# Side-chain swaps in a minibinder against LpxC/FabZ

The target is LpxC/FabZ, a bifunctional bacterial enzyme of lipid A and fatty acid synthesis.

Target sequence: MVDKIIDLSDRHVVGIKNITFNEPCFTGHFPDNPIFPGVLQLEALAQTGGVLVLNNQGGPEKKFDTYFLKIDNARFKQKVMPGDTMIMKMELTSPIRRGICEMKGTAYVGNKIVCEADLMAQIVPRENREVK

Starting minibinder, 92 residues: GYKELARRMAELAKKYGVAQPMSFFIAIIGATYNNYKDDPNMMYYVLRVIFELAFRRAKERGMFKSEEDEKEFYEEAIEALEEFMEEERKHH

Structure prediction before any mutation:
């Protein structure tokens, strides 16, 4: 889903997603509605945040499951349409402790905020089995 | 309400062993309700899209024990969603 990571530190990550007509939400059931739904914007933020979690957990070789616990203060400020490029920023709002991860997410198209939310997840290490 | 939907989905996901891939869908039920409570058709559309993505992930990971369990989970989840939406439309 996320096309590229353009910034990464111990406390934040920035990713890019190009919204195209190839998104699953634009095919099949909804051919006449070209708006990229706000909750899918939240999913893109969450996936971007997963890169930050991976970086904090010792890199891409670590296997873990993420259980989303809570999404608060979700706001969808502007429509996102095919042809738009979303810039997604996820920032830790506290250190990850006992597997609890709290982040603030903000998504932009151009210089406008299109989506923001607070996300909480539980990170559970997976033994050496497949990761999907 | 939407809290009952979230509880039913969590119980169902646990019963069929798909809690992890379903956790995001369950977590956004409240946000979806709050952002679309005045537009039931959009609320339903958004909930279905996220549910279908979560279901596909569980299926692709081979997390269902059988095709019968996969079908039963899907049918029960859609029934719960449809019942919730019927109640929400009465309040609109």
């Amino acid at each position: 889903m996320v096309d590229k990571i353009i910034d990464l530190s111990d406390r934040h990550v920035v990713g890019i997603k190009n919204i195209t007509f190839n998104e699953p939400c634009f095919t099949g059931h909804f051919p006449d509605n070209p708006i990229f739904p706000g909750v899918l914007q939240l999913e893109a933020l969450a996936q971007t945040g997963g890169v930050l979690v991976l970086n904090n957990q010792g890199g891409p070789e670590k296997k873990f499951d993420t259980y989303f616990l809570k999404i608060d203060n979700a706001r969808f400020k502007q429509k996102v349409m095919p042809g738009d490029t979303m810039i997604m920023k996820m920032e830790l709002t506290s250190p990850i402790r006992r597997g609890i991860c709290e982040m603030k997410g903000t998504a932009y198209v151009g210089n406008k905020i299109v989506c923001e939310a607070d996300l909480m997840a539980q990170i559970v290490p997976r033994e050496n089995r497949e990761v999907k | 309400g939407y809290k009952e939907l979230a509880r039913r989905m969590a119980e169902l996901a646990k019963k069929y062993g798909v809690a992890q891939p379903m956790s995001f869908f369950i977590a956004i039920i409240g946000a979806t309700y709050n952002n679309y409570k005045d537009d039931p058709n959009m609320m339903y559309y958004v909930l279905r899209v996220i549910f279908e993505l979560a279901f596909r992930r569980a299926k692709e990971r081979g997390m269902f024990k059988s095709e019968e369990d996969e079908k039963e989970f899907y049918e029960e989840a859609i029934e719960a969603l449809e019942e919730f939406m019927e109640e929400e439309r009465k309040h609109h």

The site centres on a target helix bearing hydrophobic V39, L40 and L42 and acidic E43. Around it lie a strand from D65 to I71, a loop from A74 to F76, and a stretch that includes C25, H29, F30, I35 and P37. The binder faces this surface with its second and third helices.

All structures and binding outcomes here are computed, and none has been measured. Each design makes one swap in the parent, the best binder so far, and is compared with it.

## 1. I50G

The swap I50G, in the binder's third helix, ranks far better than the starting sequence. Isoleucine rests against target V39 and L40, whereas glycine only grazes V39. Elsewhere, binder N35 gains hydrogen bonds to the backbone of target A74 and F76, and binder Y36 settles against F76. The isoleucine probably acts as a wedge that keeps the rest of the binder from seating. This design becomes the parent.

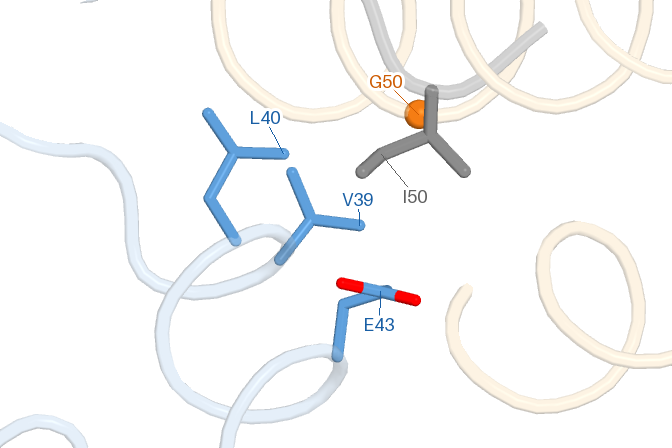
I50G beside target V39, L40 and E43, with the old side chain in gray, the new one in orange and target residues in blue. These views use one predicted model apiece and draw its polar contacts as dashes; a bond that most other predictions lack is treated as absent in the text.

## 2. V46F

With V46F, one turn earlier on that helix, the ranking hardly moves. Valine contacts target V39, and phenylalanine contacts target P37 instead. The larger ring seems to trade one nonpolar contact for another of similar worth. The parent keeps valine.

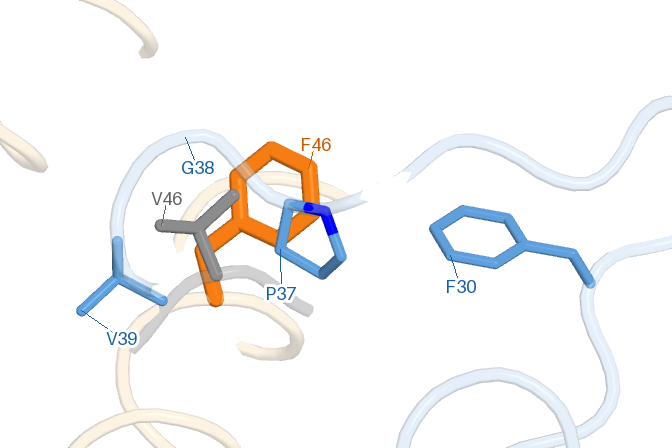
V46F with target F30, P37, G38 and V39.

## 3. N35G

N35G, in the second helix, is predicted to destabilize the complex greatly. Asparagine hydrogen bonds to the backbone of target A74 and F76 and lies against F76, while glycine makes no lasting contact. An amide can both donate and accept hydrogen bonds, which suits exposed loop backbone, so the swap likely removes an anchor. N35 stays.

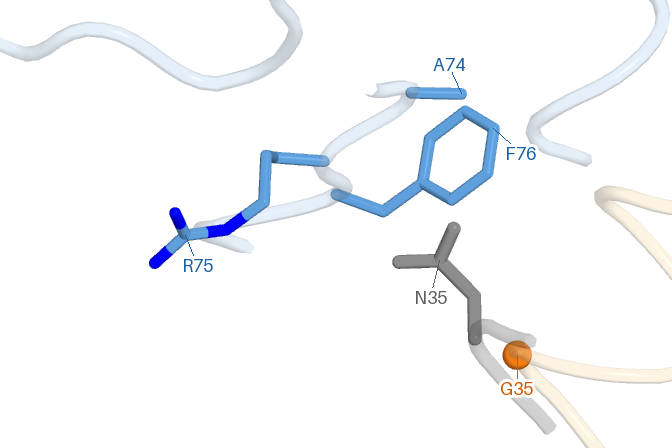
N35G next to target A74, R75 and F76.

## 4. I28A

The second-helix swap I28A is predicted to stabilize the complex substantially. Isoleucine presses on target V39, whereas alanine just brushes V39, L42 and I71. Binder F24 now reaches target A46, binder A27 meets target F68, and binder Y36 hydrogen bonds to the backbone of target G38. As at position 50, removing bulk opposite target V39 appears to let other residues fit more closely. A28 joins G50 in the new parent.

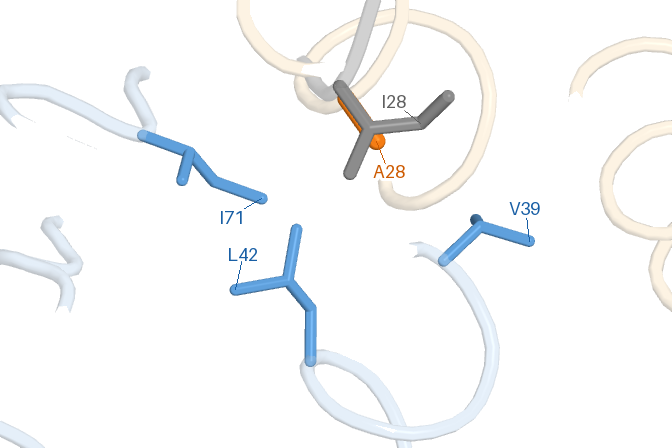
I28A facing target V39, L42 and I71.

## 5. Y36V

Y36V, also in the second helix, ranks worse. Tyrosine contacts target F76 and bonds to the G38 backbone, and valine does neither. Binder N35 also loses its backbone hydrogen bonds, and binder Y45 leaves target P37. New contacts from binder T32 to target V39 and from binder M42 to target P31 apparently fail to compensate. The tyrosine, which may help hold its neighbour in place, is retained.

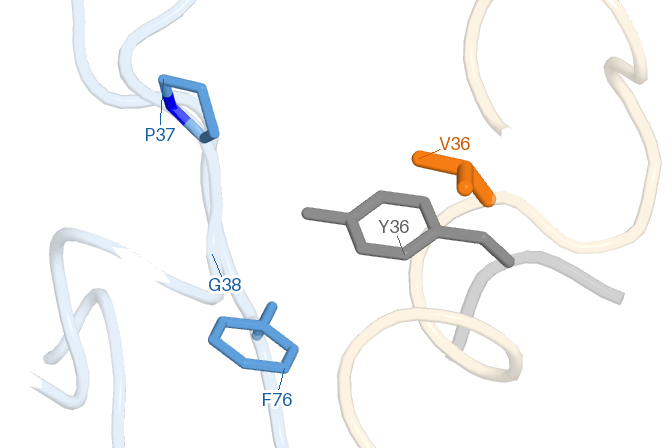
Y36V with target P37, G38 and F76.

## 6. Q20S

Shortening a second-helix side chain with Q20S is predicted to destabilize the complex. Glutamine lies along D65 and Y67 of the target strand and hydrogen bonds to the T66 backbone. Serine makes only glancing contact with these residues, probably because it is too short to span the gap. The parent keeps Q20.

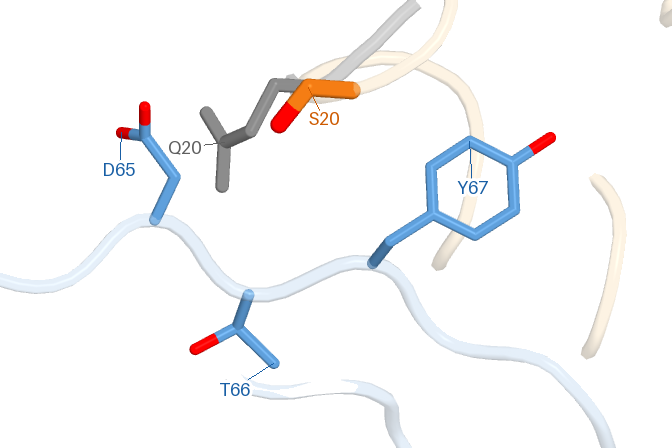
Q20S alongside target D65, T66 and Y67.

## 7. A27Y

The design carrying A27Y ranks far worse. From the second helix, alanine fits against target F68, K70 and I71, while tyrosine touches F68, L69 and I71. That small shift does not by itself explain so large a drop. One possibility is that helix and strand lie too close to accommodate a ring comfortably. Alanine remains.

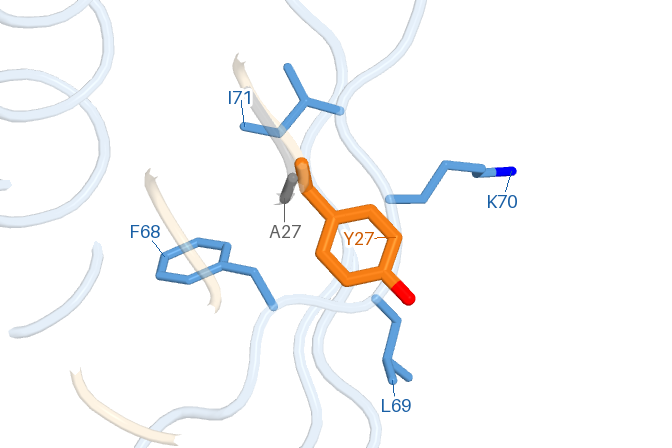
A27Y against target F68, L69, K70 and I71.

## 8. Y36K

A large destabilization is predicted for Y36K. Lysine finds no stable partner, giving up the tyrosine's contacts with target G38 and F76. As with valine, binder N35 loses its backbone hydrogen bonds and binder Y45 parts from target P37, although binder L53 gains contact with target L40. A flexible, charged chain seems an even poorer substitute for the aromatic ring than a small hydrophobic one. The swap is dropped.

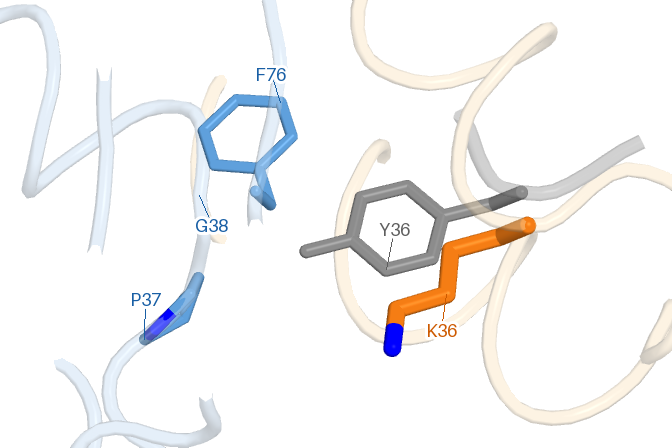
Y36K near target P37, G38 and F76.

## 9. N35R

N35R ranks far worse than the parent. Arginine still lies against target F76 but lacks the asparagine's hydrogen bonds to the A74 and F76 backbone. Binder Y36 also loses target G38 and F76, and binder Y45 loses target P37. Together with N35G, this suggests that the loop needs a short, well-placed polar group, and that touching it is not enough. Asparagine is kept.

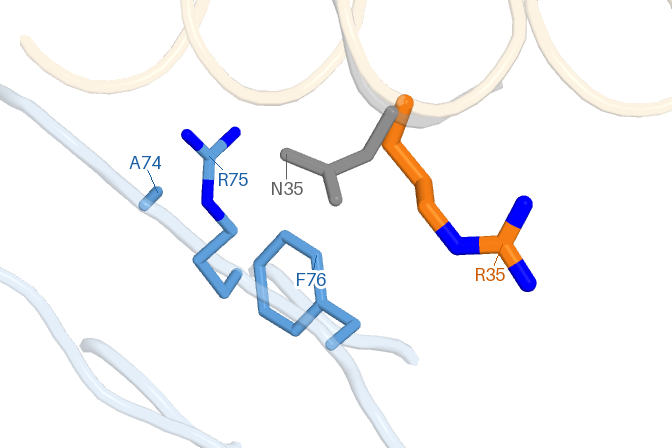
N35R with target A74, R75 and F76.

## 10. A31F

Placing phenylalanine in the second helix with A31F ranks far worse. Alanine sits just within reach of target L42, I71, A74 and F76, which might look like a hydrophobic pocket with room to spare. With phenylalanine, however, the binder cannot be placed reliably on the target, so its new contacts are unknown. Crowding is a plausible cause. The parent keeps A31.

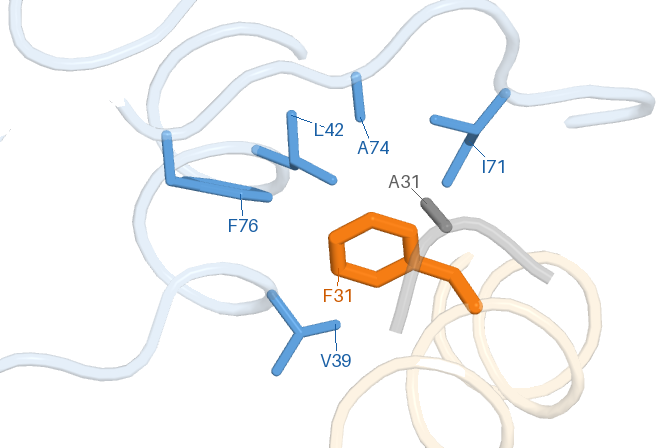
A31F and target V39, L42, I71, A74 and F76.

## 11. V46N

V46N, in the third helix, is predicted to stabilize the complex greatly. Asparagine preserves the valine's contacts with target P37 and V39 and adds hydrogen bonds to the G38 and V39 backbone. Binder M42 now meets target I35, and binder Y45 bonds to that residue's backbone, while binder Y36 gives up its bond to target G38.

Target G38 and V39 begin a helix, where backbone NH groups typically lack partners within the helix. Asparagine may satisfy them, as neither valine nor phenylalanine can. The parent now carries A28, N46 and G50.

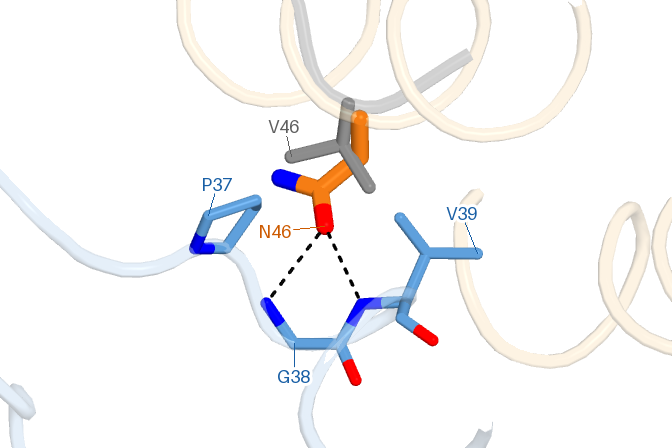
V46N beside target P37, G38 and V39.

## 12. Q20M

Q20M leaves the ranking essentially unchanged. Methionine keeps contact with target D65 and Y67 and reaches V124, but loses the hydrogen bond to T66. Binder R61 gains a salt bridge with target D65 while approaching the like-charged target R126, and binder A27 loses target F68. These gains and losses seem to cancel, and the swap is not adopted.

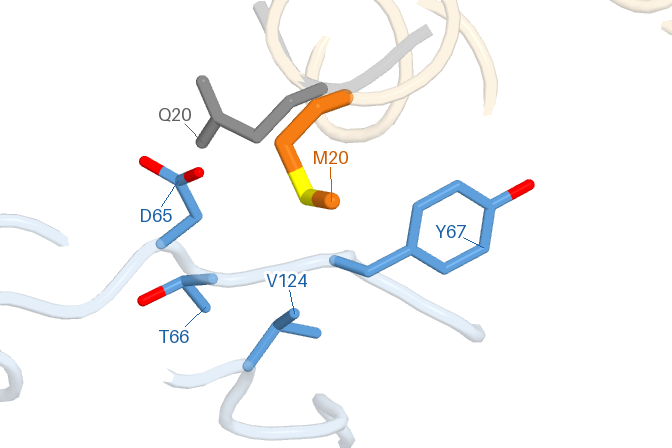
Q20M with target D65, T66, Y67 and V124.

## 13. Q20F

An aromatic swap at the same position, Q20F, ranks level with the parent. The ring covers target D65, T66, Y67 and V124 without the glutamine's hydrogen bond. Binder A27 loses target F68, and binder Y45 loses target H29. Since serine falls behind while methionine and phenylalanine keep pace, broad contact with the strand can apparently replace that bond. Glutamine stays.

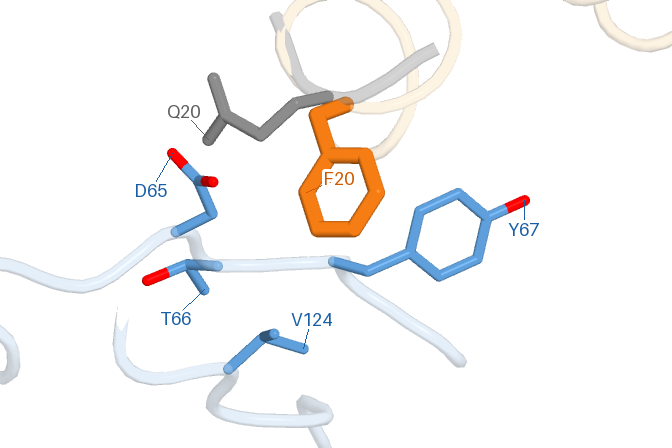
Q20F alongside target D65, T66, Y67 and V124.

## 14. R56L

Little change in stability is predicted for R56L, in the third helix. Arginine only skims target P24, and leucine has no persistent contact. Binder V49 loses target P37 at no evident cost. Position 56 probably lies too near the rim to matter much, and the parent is unchanged.

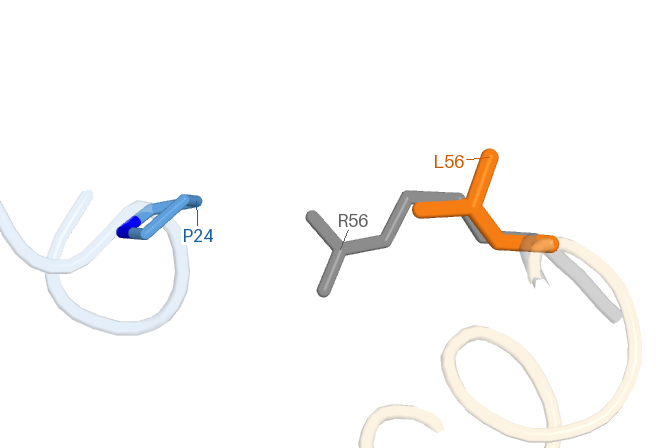
R56L and target P24.

## 15. R57Y

The neighbouring swap R57Y ranks about the same as the parent. Arginine forms a salt bridge with target E43, while tyrosine hydrogen bonds to E43 and Q47. A neutral donor thus seems to serve this acidic spot about as well as a positive charge. R57 is retained.

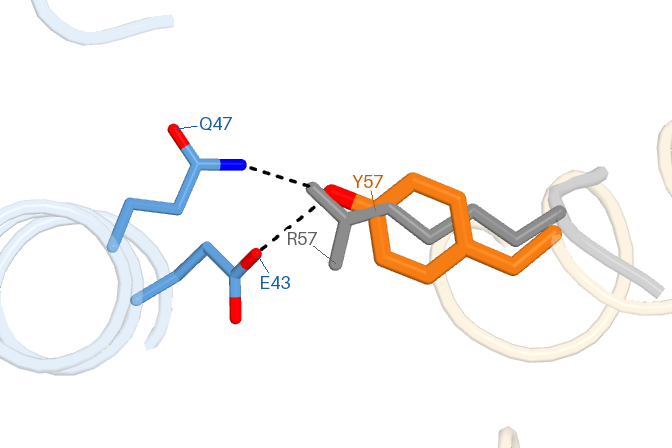
R57Y with target E43 and Q47.

## 16. G50Y

G50Y is predicted to destabilize the complex severely. Where glycine scarcely reaches target V39, tyrosine contacts V39, L40 and E43 and hydrogen bonds to E43. Yet binder V49 loses target P37 and V39, and binder L53 loses target E43. Like the original isoleucine, the ring probably props the surfaces apart, making its own contacts at the expense of others. Glycine stays.

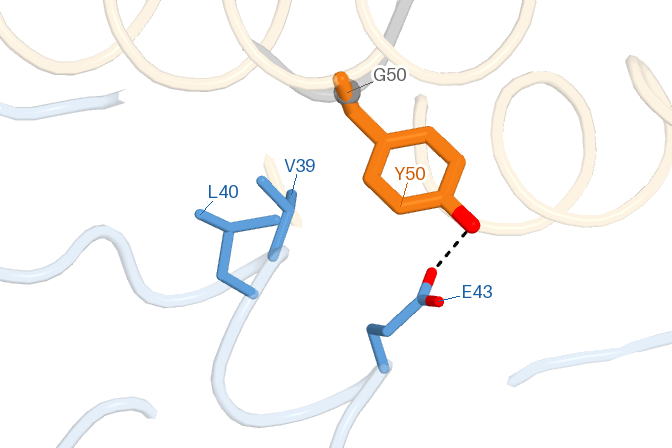
G50Y facing target V39, L40 and E43.

## 17. Y45M

For Y45M, in the third helix, the ranking holds about steady. Tyrosine lies against target C25, H29, F30 and P37 and hydrogen bonds to the backbone of C25 and I35. Methionine keeps only the F30 and P37 contacts. The contacts do not explain why this loss costs so little. The parent keeps tyrosine.

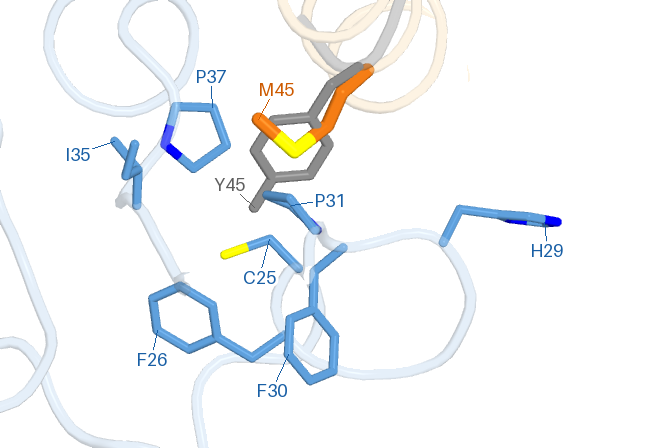
Y45M among target C25, F26, H29, F30, P31, I35 and P37.

## The final design

The best of the series is design 11, which combines I28A/V46N/I50G. It ranks far better than the start, and its interface is predicted with confidence.

Final sequence: GYKELARRMAELAKKYGVAQPMSFFIAAIGATYNNYKDDPNMMYYNLRVGFELAFRRAKERGMFKSEEDEKEFYEEAIEALEEFMEEERKHH

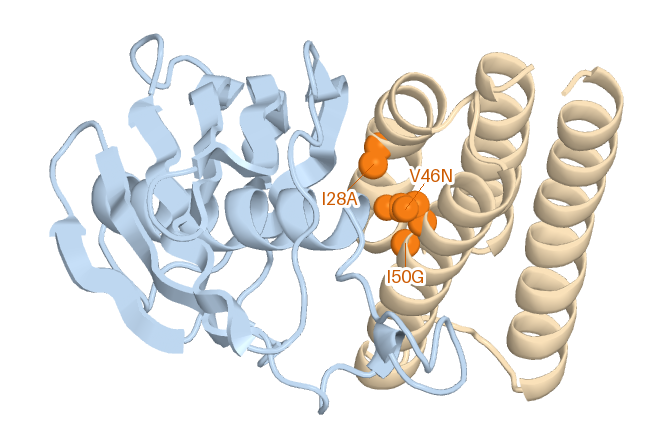
The final complex, with the target in pale blue, the binder in pale orange and the side chains that differ from the start as orange spheres.

## What this target wants from a binder

The predictions favor small residues opposite target V39: glycine at binder position 50 and alanine at 28. They also favor alanine over the aromatic rings tried at 27 and 31. Around this close fit, they favor asparagines that bond to target backbone, with binder N35 at target A74 and F76, and binder N46 at target G38 and V39. Binder position 36 does best with tyrosine against target F76, and position 20 needs enough length to lie along the target strand, whether as glutamine, methionine or phenylalanine.

Binder S23, F24, M42, V49 and L53 also carry the modelled interface, S23 with a hydrogen bond to the target F68 backbone and the others through packing, though no swap tests them. The predictions tolerate methionine at 45, leucine at 56 and tyrosine at 57. They argue against bulk at 27, 28, 31 and 50, serine at 20, glycine or arginine at 35, and valine or lysine at 36.